# Nanobody variants against a Streptomycetaceae secreted protein

The target is a secreted protein from Streptomycetaceae: MRRTERTLAVTALTACALIGVATGPAAASGDVLLPHPGPEGLVWVEEWTGDGGVASGGAWEKLPTVLTVACEGGGDVRVTMSQESEVAAFTVDCPAGEAAVGSVTMDPGVVRSGSFVIGVDASADTIRWALTVTQPES

The starting nanobody, numbered sequentially along its chain: ELQLVESGGGLVQAGGSLTVSCAASGFTFSYYTMHWSRQAPGKERELVATIIMGGRTYYADTVKGRFTISRDNAKNTLYLQMNSLKPEDTAMYYCARDDAIPFGRMYWGQGTQVTVSG

Co-folded model of the target and the binder:
Amino acid sequence: MRRTERTLAVTALTACALIGVATGPAAASGDVLLPHPGPEGLVWVEEWTGDGGVASGGAWEKLPTVLTVACEGGGDVRVTMSQESEVAAFTVDCPAGEAAVGSVTMDPGVVRSGSFVIGVDASADTIRWALTVTQPES
Amino acid sequence: ELQLVESGGGLVQAGGSLTVSCAASGFTFSYYTMHWSRQAPGKERELVATIIMGGRTYYADTVKGRFTISRDNAKNTLYLQMNSLKPEDTAMYYCARDDAIPFGRMYWGQGTQVTVSG
């Protein structure tokens, strides 16, 4: 369940490749990095600094899943989403002077119904980040 | 101060119904996905039902069709309506909110005991 699991999870890797990391100005330093995701939201982490994560539930396999991370502070964050195995992984570059946003959209069926865990590994303990998970119903 | 307080548990005969409630305070209730979990004697805690921020629900297979989770955001209250109760449903029932920090820590209430006899 190591590097080979990452290579064996082709759909998780291709999900990262399907929707690339989108970047742009999100907010000034000190502002909210990501707004509340609204009624389709499963997770809202308003702000954290350094390494962190979340465990949650209520995913429904018939819906797509959008995982969004914003960060700033110089460096990068590596984001993973897992159930029994890793279903997605991607990296967001975190500029020192402004926030950047990255996201991945996973097709229905990639995330199974139920619980999931998201991990965020920051390259420095000064990196500030926020995270949302949504399942849009179209 | 964040608080979750369960109530409404008790003794009920098999085939009966019961509603348990969870009063939430100290946070903006409507902003969070909420869960009911249960723990029977000698067993691990299991997720029973989830209601996401917008009100869509998810149920464990063992309770689907018999249990209904709901929320009243105006009253900051989470509910679990339990119908067609079985002795296997005997457990301590816990209300929970997700918390992402520092790695999936959840806030739990004290629980309310449901005992199904017969």

All structures and binding changes here are computed predictions, not laboratory measurements.

## 1. Ile52 to Leu, Asp99 to Lys, Phe103 to Thr

In the binder, CDR2 Ile52 rests on target Leu42, while CDR3 Asp99 and Phe103 graze target Val54 and Gly52. The predicted effect on binding, judged against the starting sequence, is an improvement.

The binder shifts: Leu52 meets target Glu40, Lys99 forms a backbone hydrogen bond with target Ala55, and Thr103 has no stable partner. Pairing with the target strand may help, although no edit is isolated. This variant becomes the parent sequence, the base for further edits.

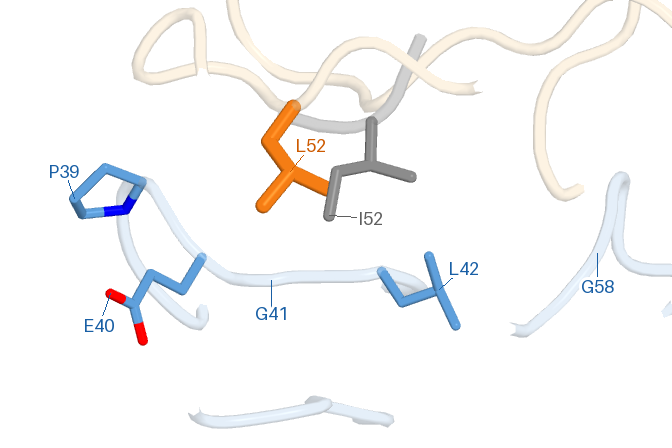
Ile52 to Leu near target Glu40 and Leu42, with the old side chain gray, the new orange and the target blue. In every panel, a dashed line is a polar contact in that particular model; only those that persist from model to model count as bonds in the text.

## 2. Asp98 to Glu, Gly104 to Met

In CDR3, Asp98 contacts target Val43 and Ser56, and Gly104 skims target Gly53, Val54, Val117 and Ile118. Carrying these edits, the binder is predicted to bind less well than the parent sequence, which is kept.

In a shifted pose, Glu98 trades target Val43 for Val54, and Met104 finds no lasting contact. The longer side chains may fit this strand surface poorly.

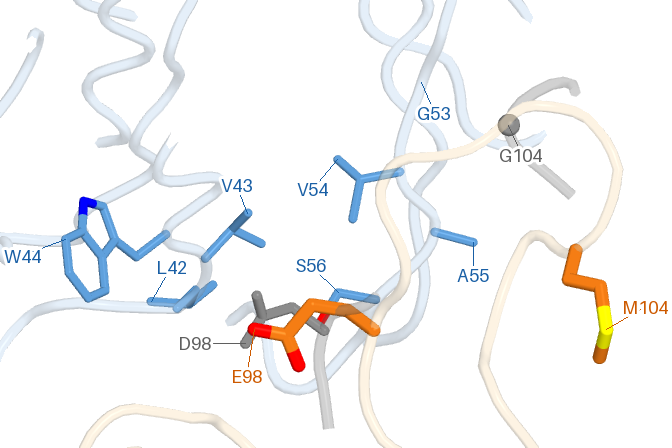
Asp98 to Glu and Gly104 to Met, with target Val43, Val54 and Ser56.

## 3. Thr50 to Phe, Asp98 to Met

CDR2 Thr50 touches and hydrogen-bonds to target Trp60; Asp98 lies against target Val43 and Ser56. In this variant, predicted recognition of the target is far poorer, and both edits are dropped.

No reliable pose emerges. Both edits replace short polar groups with larger hydrophobic ones, so crowding is plausible but unconfirmed.

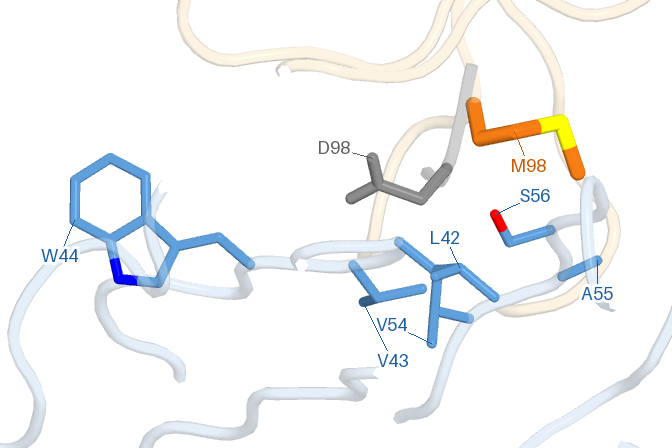
Asp98 to Met, with target Val43, Val54 and Ser56.

## 4. Lys99 to Trp, Met106 to Thr

In CDR3, Lys99 pairs with the backbone of target Ala55, and Met106 covers target Ala55 and Ser56. The model says these edits leave the interface about as strong, so the parent sequence stays.

The pose shifts and Thr106 disengages, but Trp99 keeps the backbone bond and covers the same two target residues. Its ring may compensate for the missing methionine.

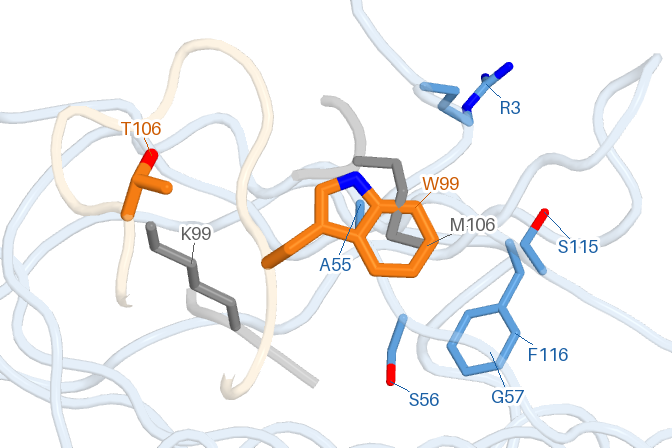
Lys99 to Trp and Met106 to Thr, with target Ala55 and Ser56.

## 5. Thr50 to Ser, Leu52 to Val, Tyr59 to Phe

In CDR2, Thr50 bonds to target Trp60, Tyr59 brushes that residue, and Leu52 contacts target Glu40. These edits are expected to strongly disfavor complex formation and are set aside.

The binder cannot be placed confidently, so contacts offer no explanation. Each edit trims only a small group, showing that conservative changes can be costly together.

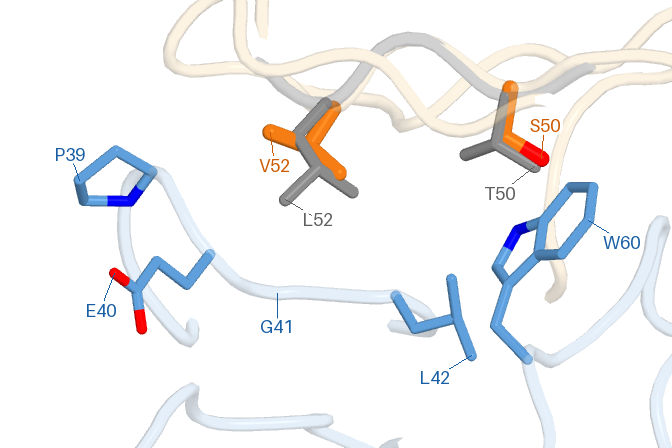
Leu52 to Val and Thr50 to Ser, overlaid on the parent pose near target Glu40 and Trp60.

## 6. Thr50 to Ile, Tyr58 to Trp, Lys99 to Asp

Thr50 bonds to target Trp60 and Lys99 to target Ala55. CDR2 Tyr58 lies against target Trp60, Leu63 and Glu137, hydrogen-bonding to the last. The variant shows poorer predicted binding than the parent sequence and is discarded.

The binder moves, putting Ile50 on target Gly57 and Trp58 on target Gly114, while Asp99 only grazes target Val54. Losing the hydrogen bonds at these positions may explain the decline.

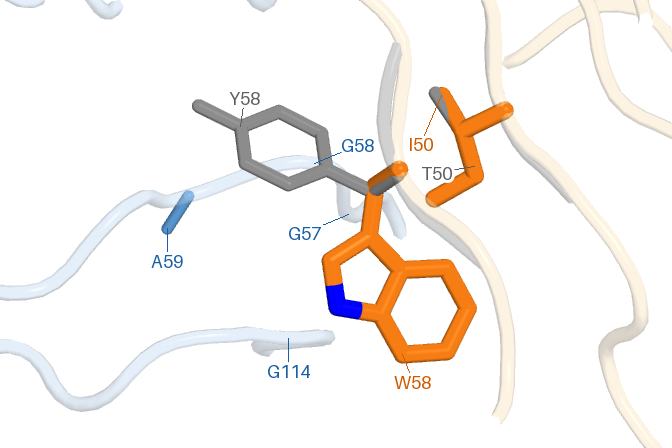
Tyr58 to Trp and Thr50 to Ile near target Gly57 and Gly114, with the parent overlaid on the new pose.

## 7. Asp98 to Trp, Lys99 to Tyr, Met106 to Tyr

Together, the original CDR3 residues engage target Val43, Ala55 and Ser56. The computed effect on binding is a large reduction, so the parent sequence stands.

Trp98 reaches target Val45 and Val54, and Tyr99 keeps its backbone bond, but Tyr106 merely brushes target Trp48. Binder His35 leaves target Gly57 and Gly58, suggesting that the combined bulk displaces the binder.

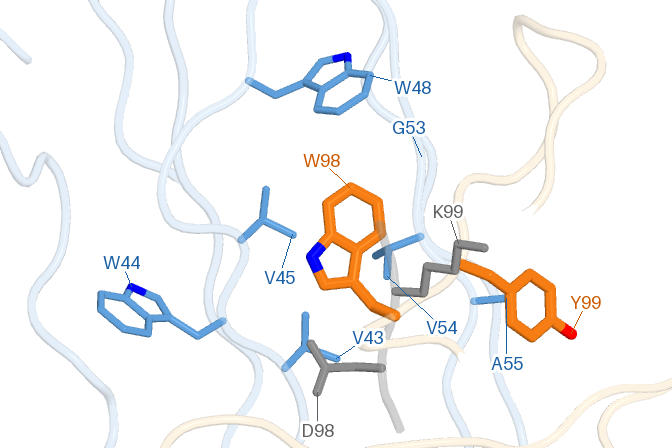
Asp98 to Trp and Lys99 to Tyr, with target Val45, Val54 and Ala55.

## 8. Tyr32 to Ile, Thr50 to Trp

CDR1 Tyr32 lightly touches target Trp44, and Thr50 bonds to target Trp60. Carrying these edits, the binder is severely impaired in predicted binding, and neither is kept.

The pose is uncertain. Variants with Phe, Ser, Ile or Trp at position 50 all fare worse, hinting that threonine's size and hydroxyl both matter, though each carries other edits.

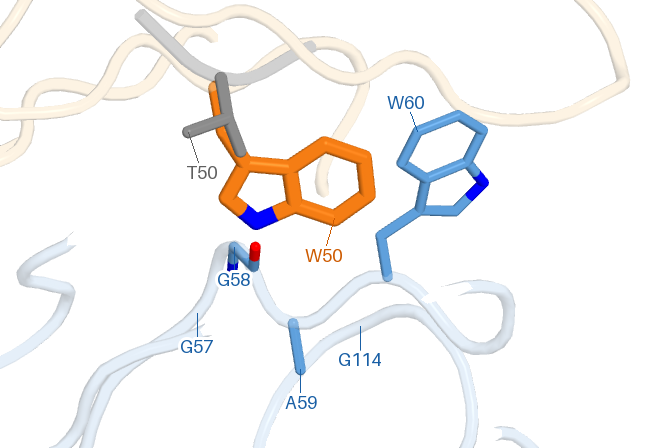
Thr50 to Trp, with target Gly57, Gly58 and Trp60.

## 9. Asp98 to Val, Gly104 to Tyr

Asp98 sits against target Val43 and Ser56, while Gly104 skims the patch around target Val54. In this variant, modelled recognition is much poorer, and the parent sequence remains.

Val98 contacts target Val54 through Ser56, and Tyr104 covers target Gly53, Val54 and Val117. However, binder His35 and Leu47 lose target Gly58, which may outweigh the added hydrophobic contact.

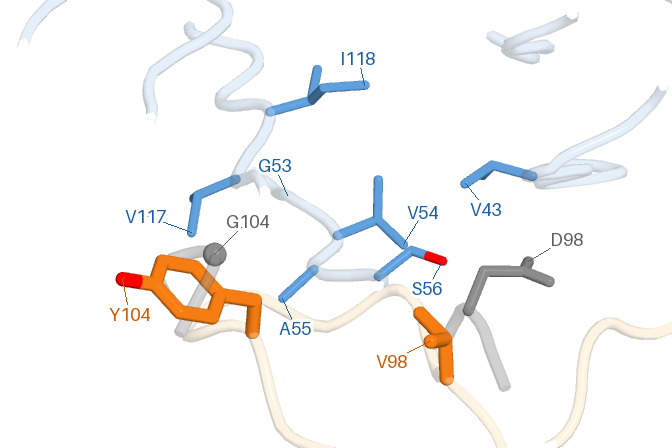
Asp98 to Val and Gly104 to Tyr, with target Val54, Ser56 and Val117.

## 10. Lys99 to Gly, Met106 to Asn

Lys99 bonds to the backbone of target Ala55, and Met106 rests on target Ala55 and Ser56. The model says these edits greatly weaken the interface, so they are dropped.

Gly99 preserves the backbone bond, but Asn106 makes no steady contact. Unlike Trp99 in variant 4, glycine cannot replace the lost packing, which may explain the difference.

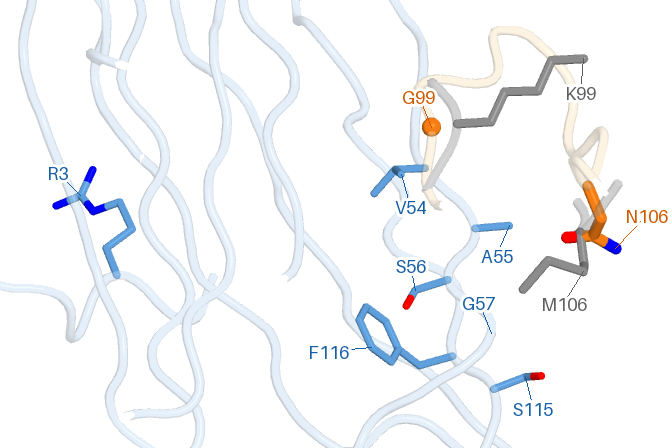
Lys99 to Gly and Met106 to Asn, with target Ala55 and Ser56.

## 11. Met53 to Ser, Ala100 to Gln, Pro102 to Ser

CDR2 Met53 lies on target loop residues His36, Pro39 and Gly41. In CDR3, Ala100 contacts target Val45 and Trp48, and Pro102 grazes target Trp48 and Gly52. These edits are predicted to strongly disfavor complex formation and are not retained.

No dependable pose is available. Polar replacements may be poorly suited to these largely nonpolar contacts.

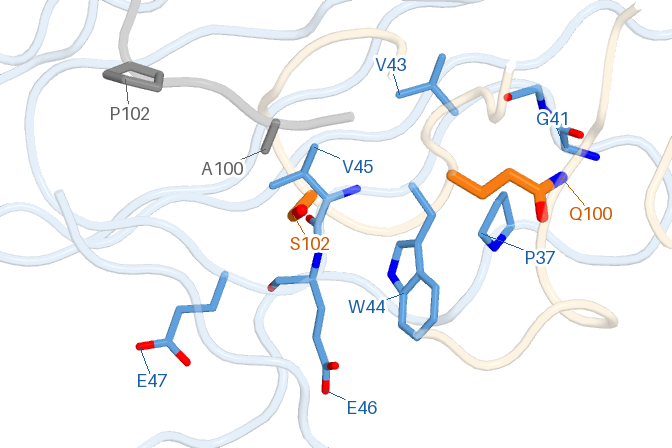
Ala100 to Gln and Pro102 to Ser, overlaid on the parent pose near target Trp44 and Val45.

## 12. His35 to Phe, Ala100 to Val

CDR1 His35 lies over target Gly57 and Gly58, and Ala100 meets target Val45 and Trp48. The variant shows far poorer computed binding, leaving the parent sequence in place.

Both new residues keep the same partners, so the contacts do not explain the loss.

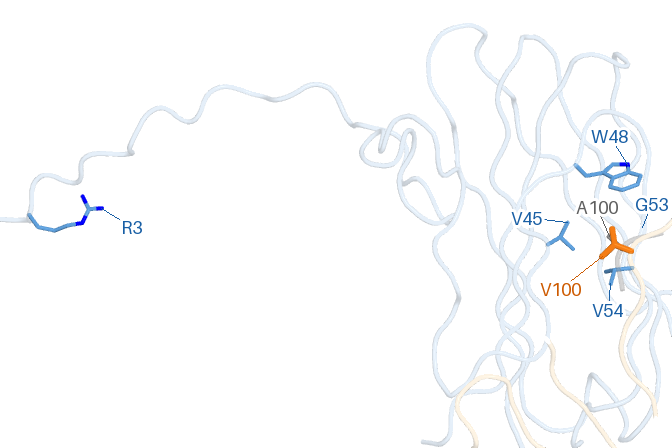
Ala100 to Val, with target Val45 and Trp48.

## 13. Thr33 to Val, Arg97 to Ser

CDR1 Thr33 hydrogen-bonds to the backbone of target Gly41 and touches target Leu42. CDR3 Arg97 brushes target Ala55 and Gly57. The predicted effect, against the parent sequence, is a large reduction in binding, and the variant is discarded.

Val33 still touches target Leu42 but lacks the bonding hydroxyl, and Ser97 has no stable partner. Binder Lys99 and Ile101 also lose their backbone bonds, suggesting that the edits unsettle CDR3.

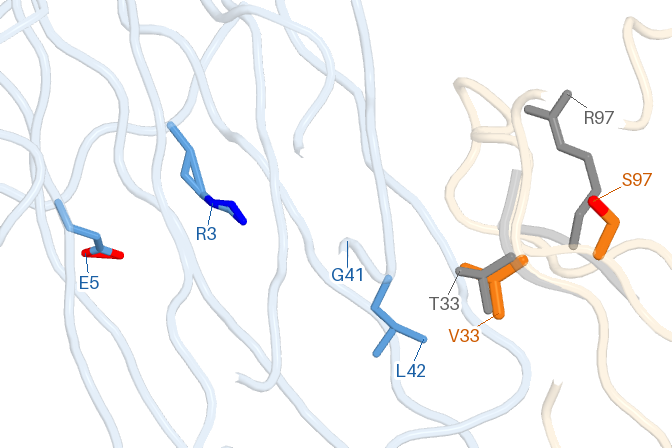
Thr33 to Val and Arg97 to Ser, with target Gly41 and Leu42.

## 14. Ile101 to Gly, Met106 to Phe

CDR3 Ile101 pairs with the backbone of target Gly53, and Met106 covers target Ala55 and Ser56. Carrying these edits, the binder is greatly improved in predicted binding and becomes the parent sequence.

Both positions keep their partners as the pose shifts, and binder His35 gains a hydrogen bond to target Ser56. Phenylalanine may offer the strand a broader, flatter face while glycine eases the loop's turn; their contributions are not separated.

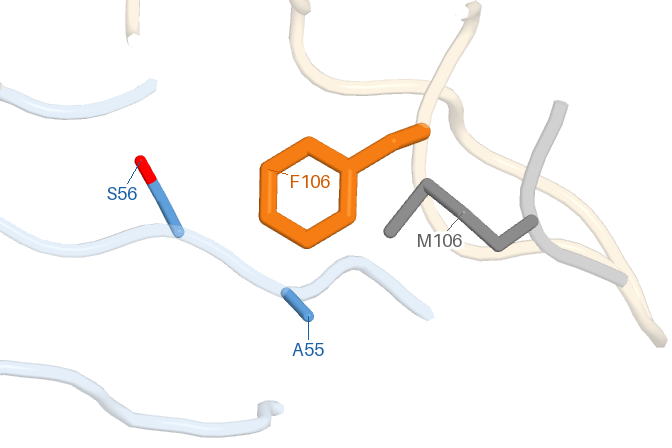
Met106 to Phe near target Ala55 and Ser56, with the previous binder overlaid on the new pose.

## 15. Leu52 to Ile, Tyr58 to Asn

Leu52 now contacts target Leu42 and Gly58, and Tyr58 contacts target Gly58, Ser113 and Gly114. In this variant, predicted recognition is better, and both edits pass into the parent sequence.

Ile52, the starting residue, keeps leucine's partners, while Asn58 retains only target Gly58. Binder Met53 gains a backbone bond with target Gly41 and contact with target Trp44, so CDR2 may be settling more closely.

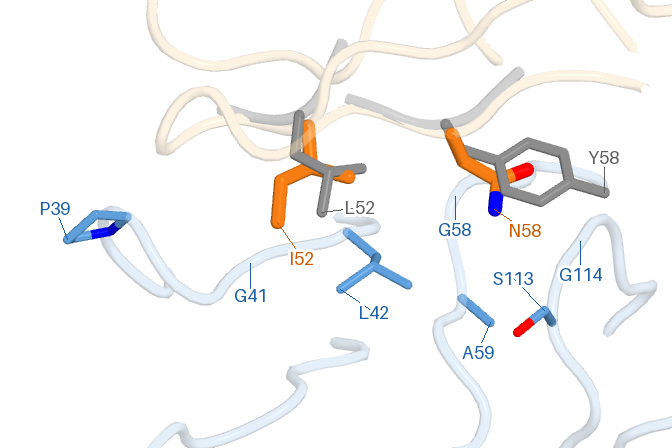
Leu52 to Ile and Tyr58 to Asn, with target Leu42, Gly58 and Gly114.

## 16. Tyr31 to Arg, Ala100 to Lys, Gly101 to Thr

CDR1 Tyr31 engages target His36 and Trp44, Ala100 touches target Val45, and Gly101 pairs with target Gly53. The model says these edits sharply weaken the interface, so the parent sequence is kept.

Arg31 and Lys100 retain those partners, but Thr101 loses the backbone bond and binder Pro102 leaves target Trp48. Larger side chains may distort the CDR3 tip.

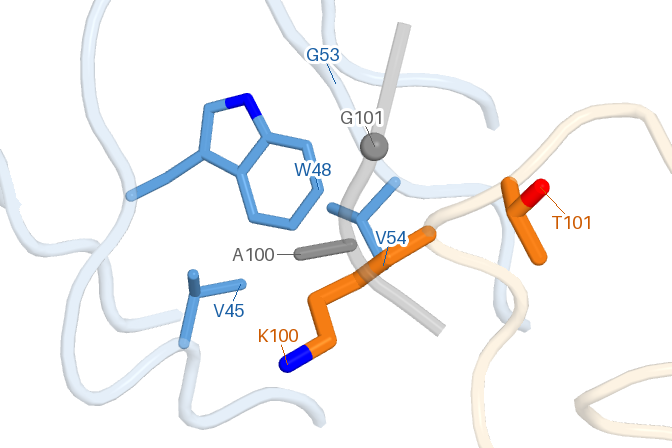
Ala100 to Lys and Gly101 to Thr, with target Val45, Trp48 and Gly53.

## What the target wants from a binder

Variant 15 is the best overall, with far better predicted binding than the start: ELQLVESGGGLVQAGGSLTVSCAASGFTFSYYTMHWSRQAPGKERELVATIIMGGRTNYADTVKGRFTISRDNAKNTLYLQMNSLKPEDTAMYYCARDKAGPTGRFYWGQGTQVTVSG

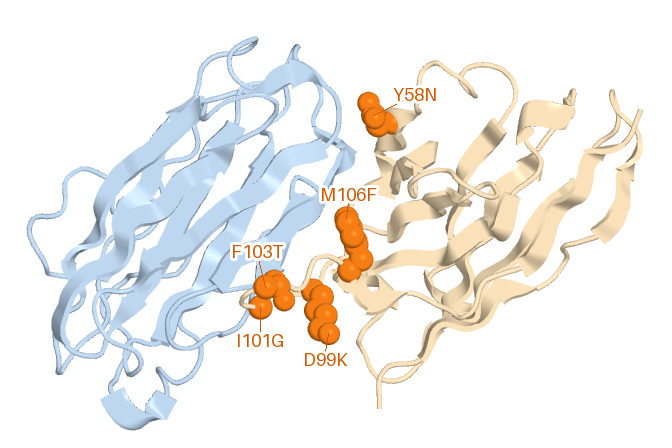
The final complex, with the target pale blue, the binder pale orange and side chains that differ from the start as orange spheres.

The predictions favor backbone hydrogen bonds and close packing along the target strands at Leu42 to Val45 and Gly53 to Gly58. Because edits come in groups, individual preferences are inferences.

In CDR3, they favor a hydrophobic cover for target Ala55 and Ser56, here Phe106, along with short Asp98, small Ala100, Gly101 paired with target Gly53, and Pro102 against target Trp48. In CDR1, Tyr31 packs against target His36 and Trp44, while polar Thr33 and His35 supply hydrogen bonds. In CDR2, compact Thr50 and Asn58 suit target Gly58, and hydrophobic Ile52 and Met53 cover the region around target Leu42.

The predictions argue against bulk at binder positions 50, 98, 100 and 104, against removing the polar groups at 33 and 35, and against leaving target Ala55 and Ser56 uncovered.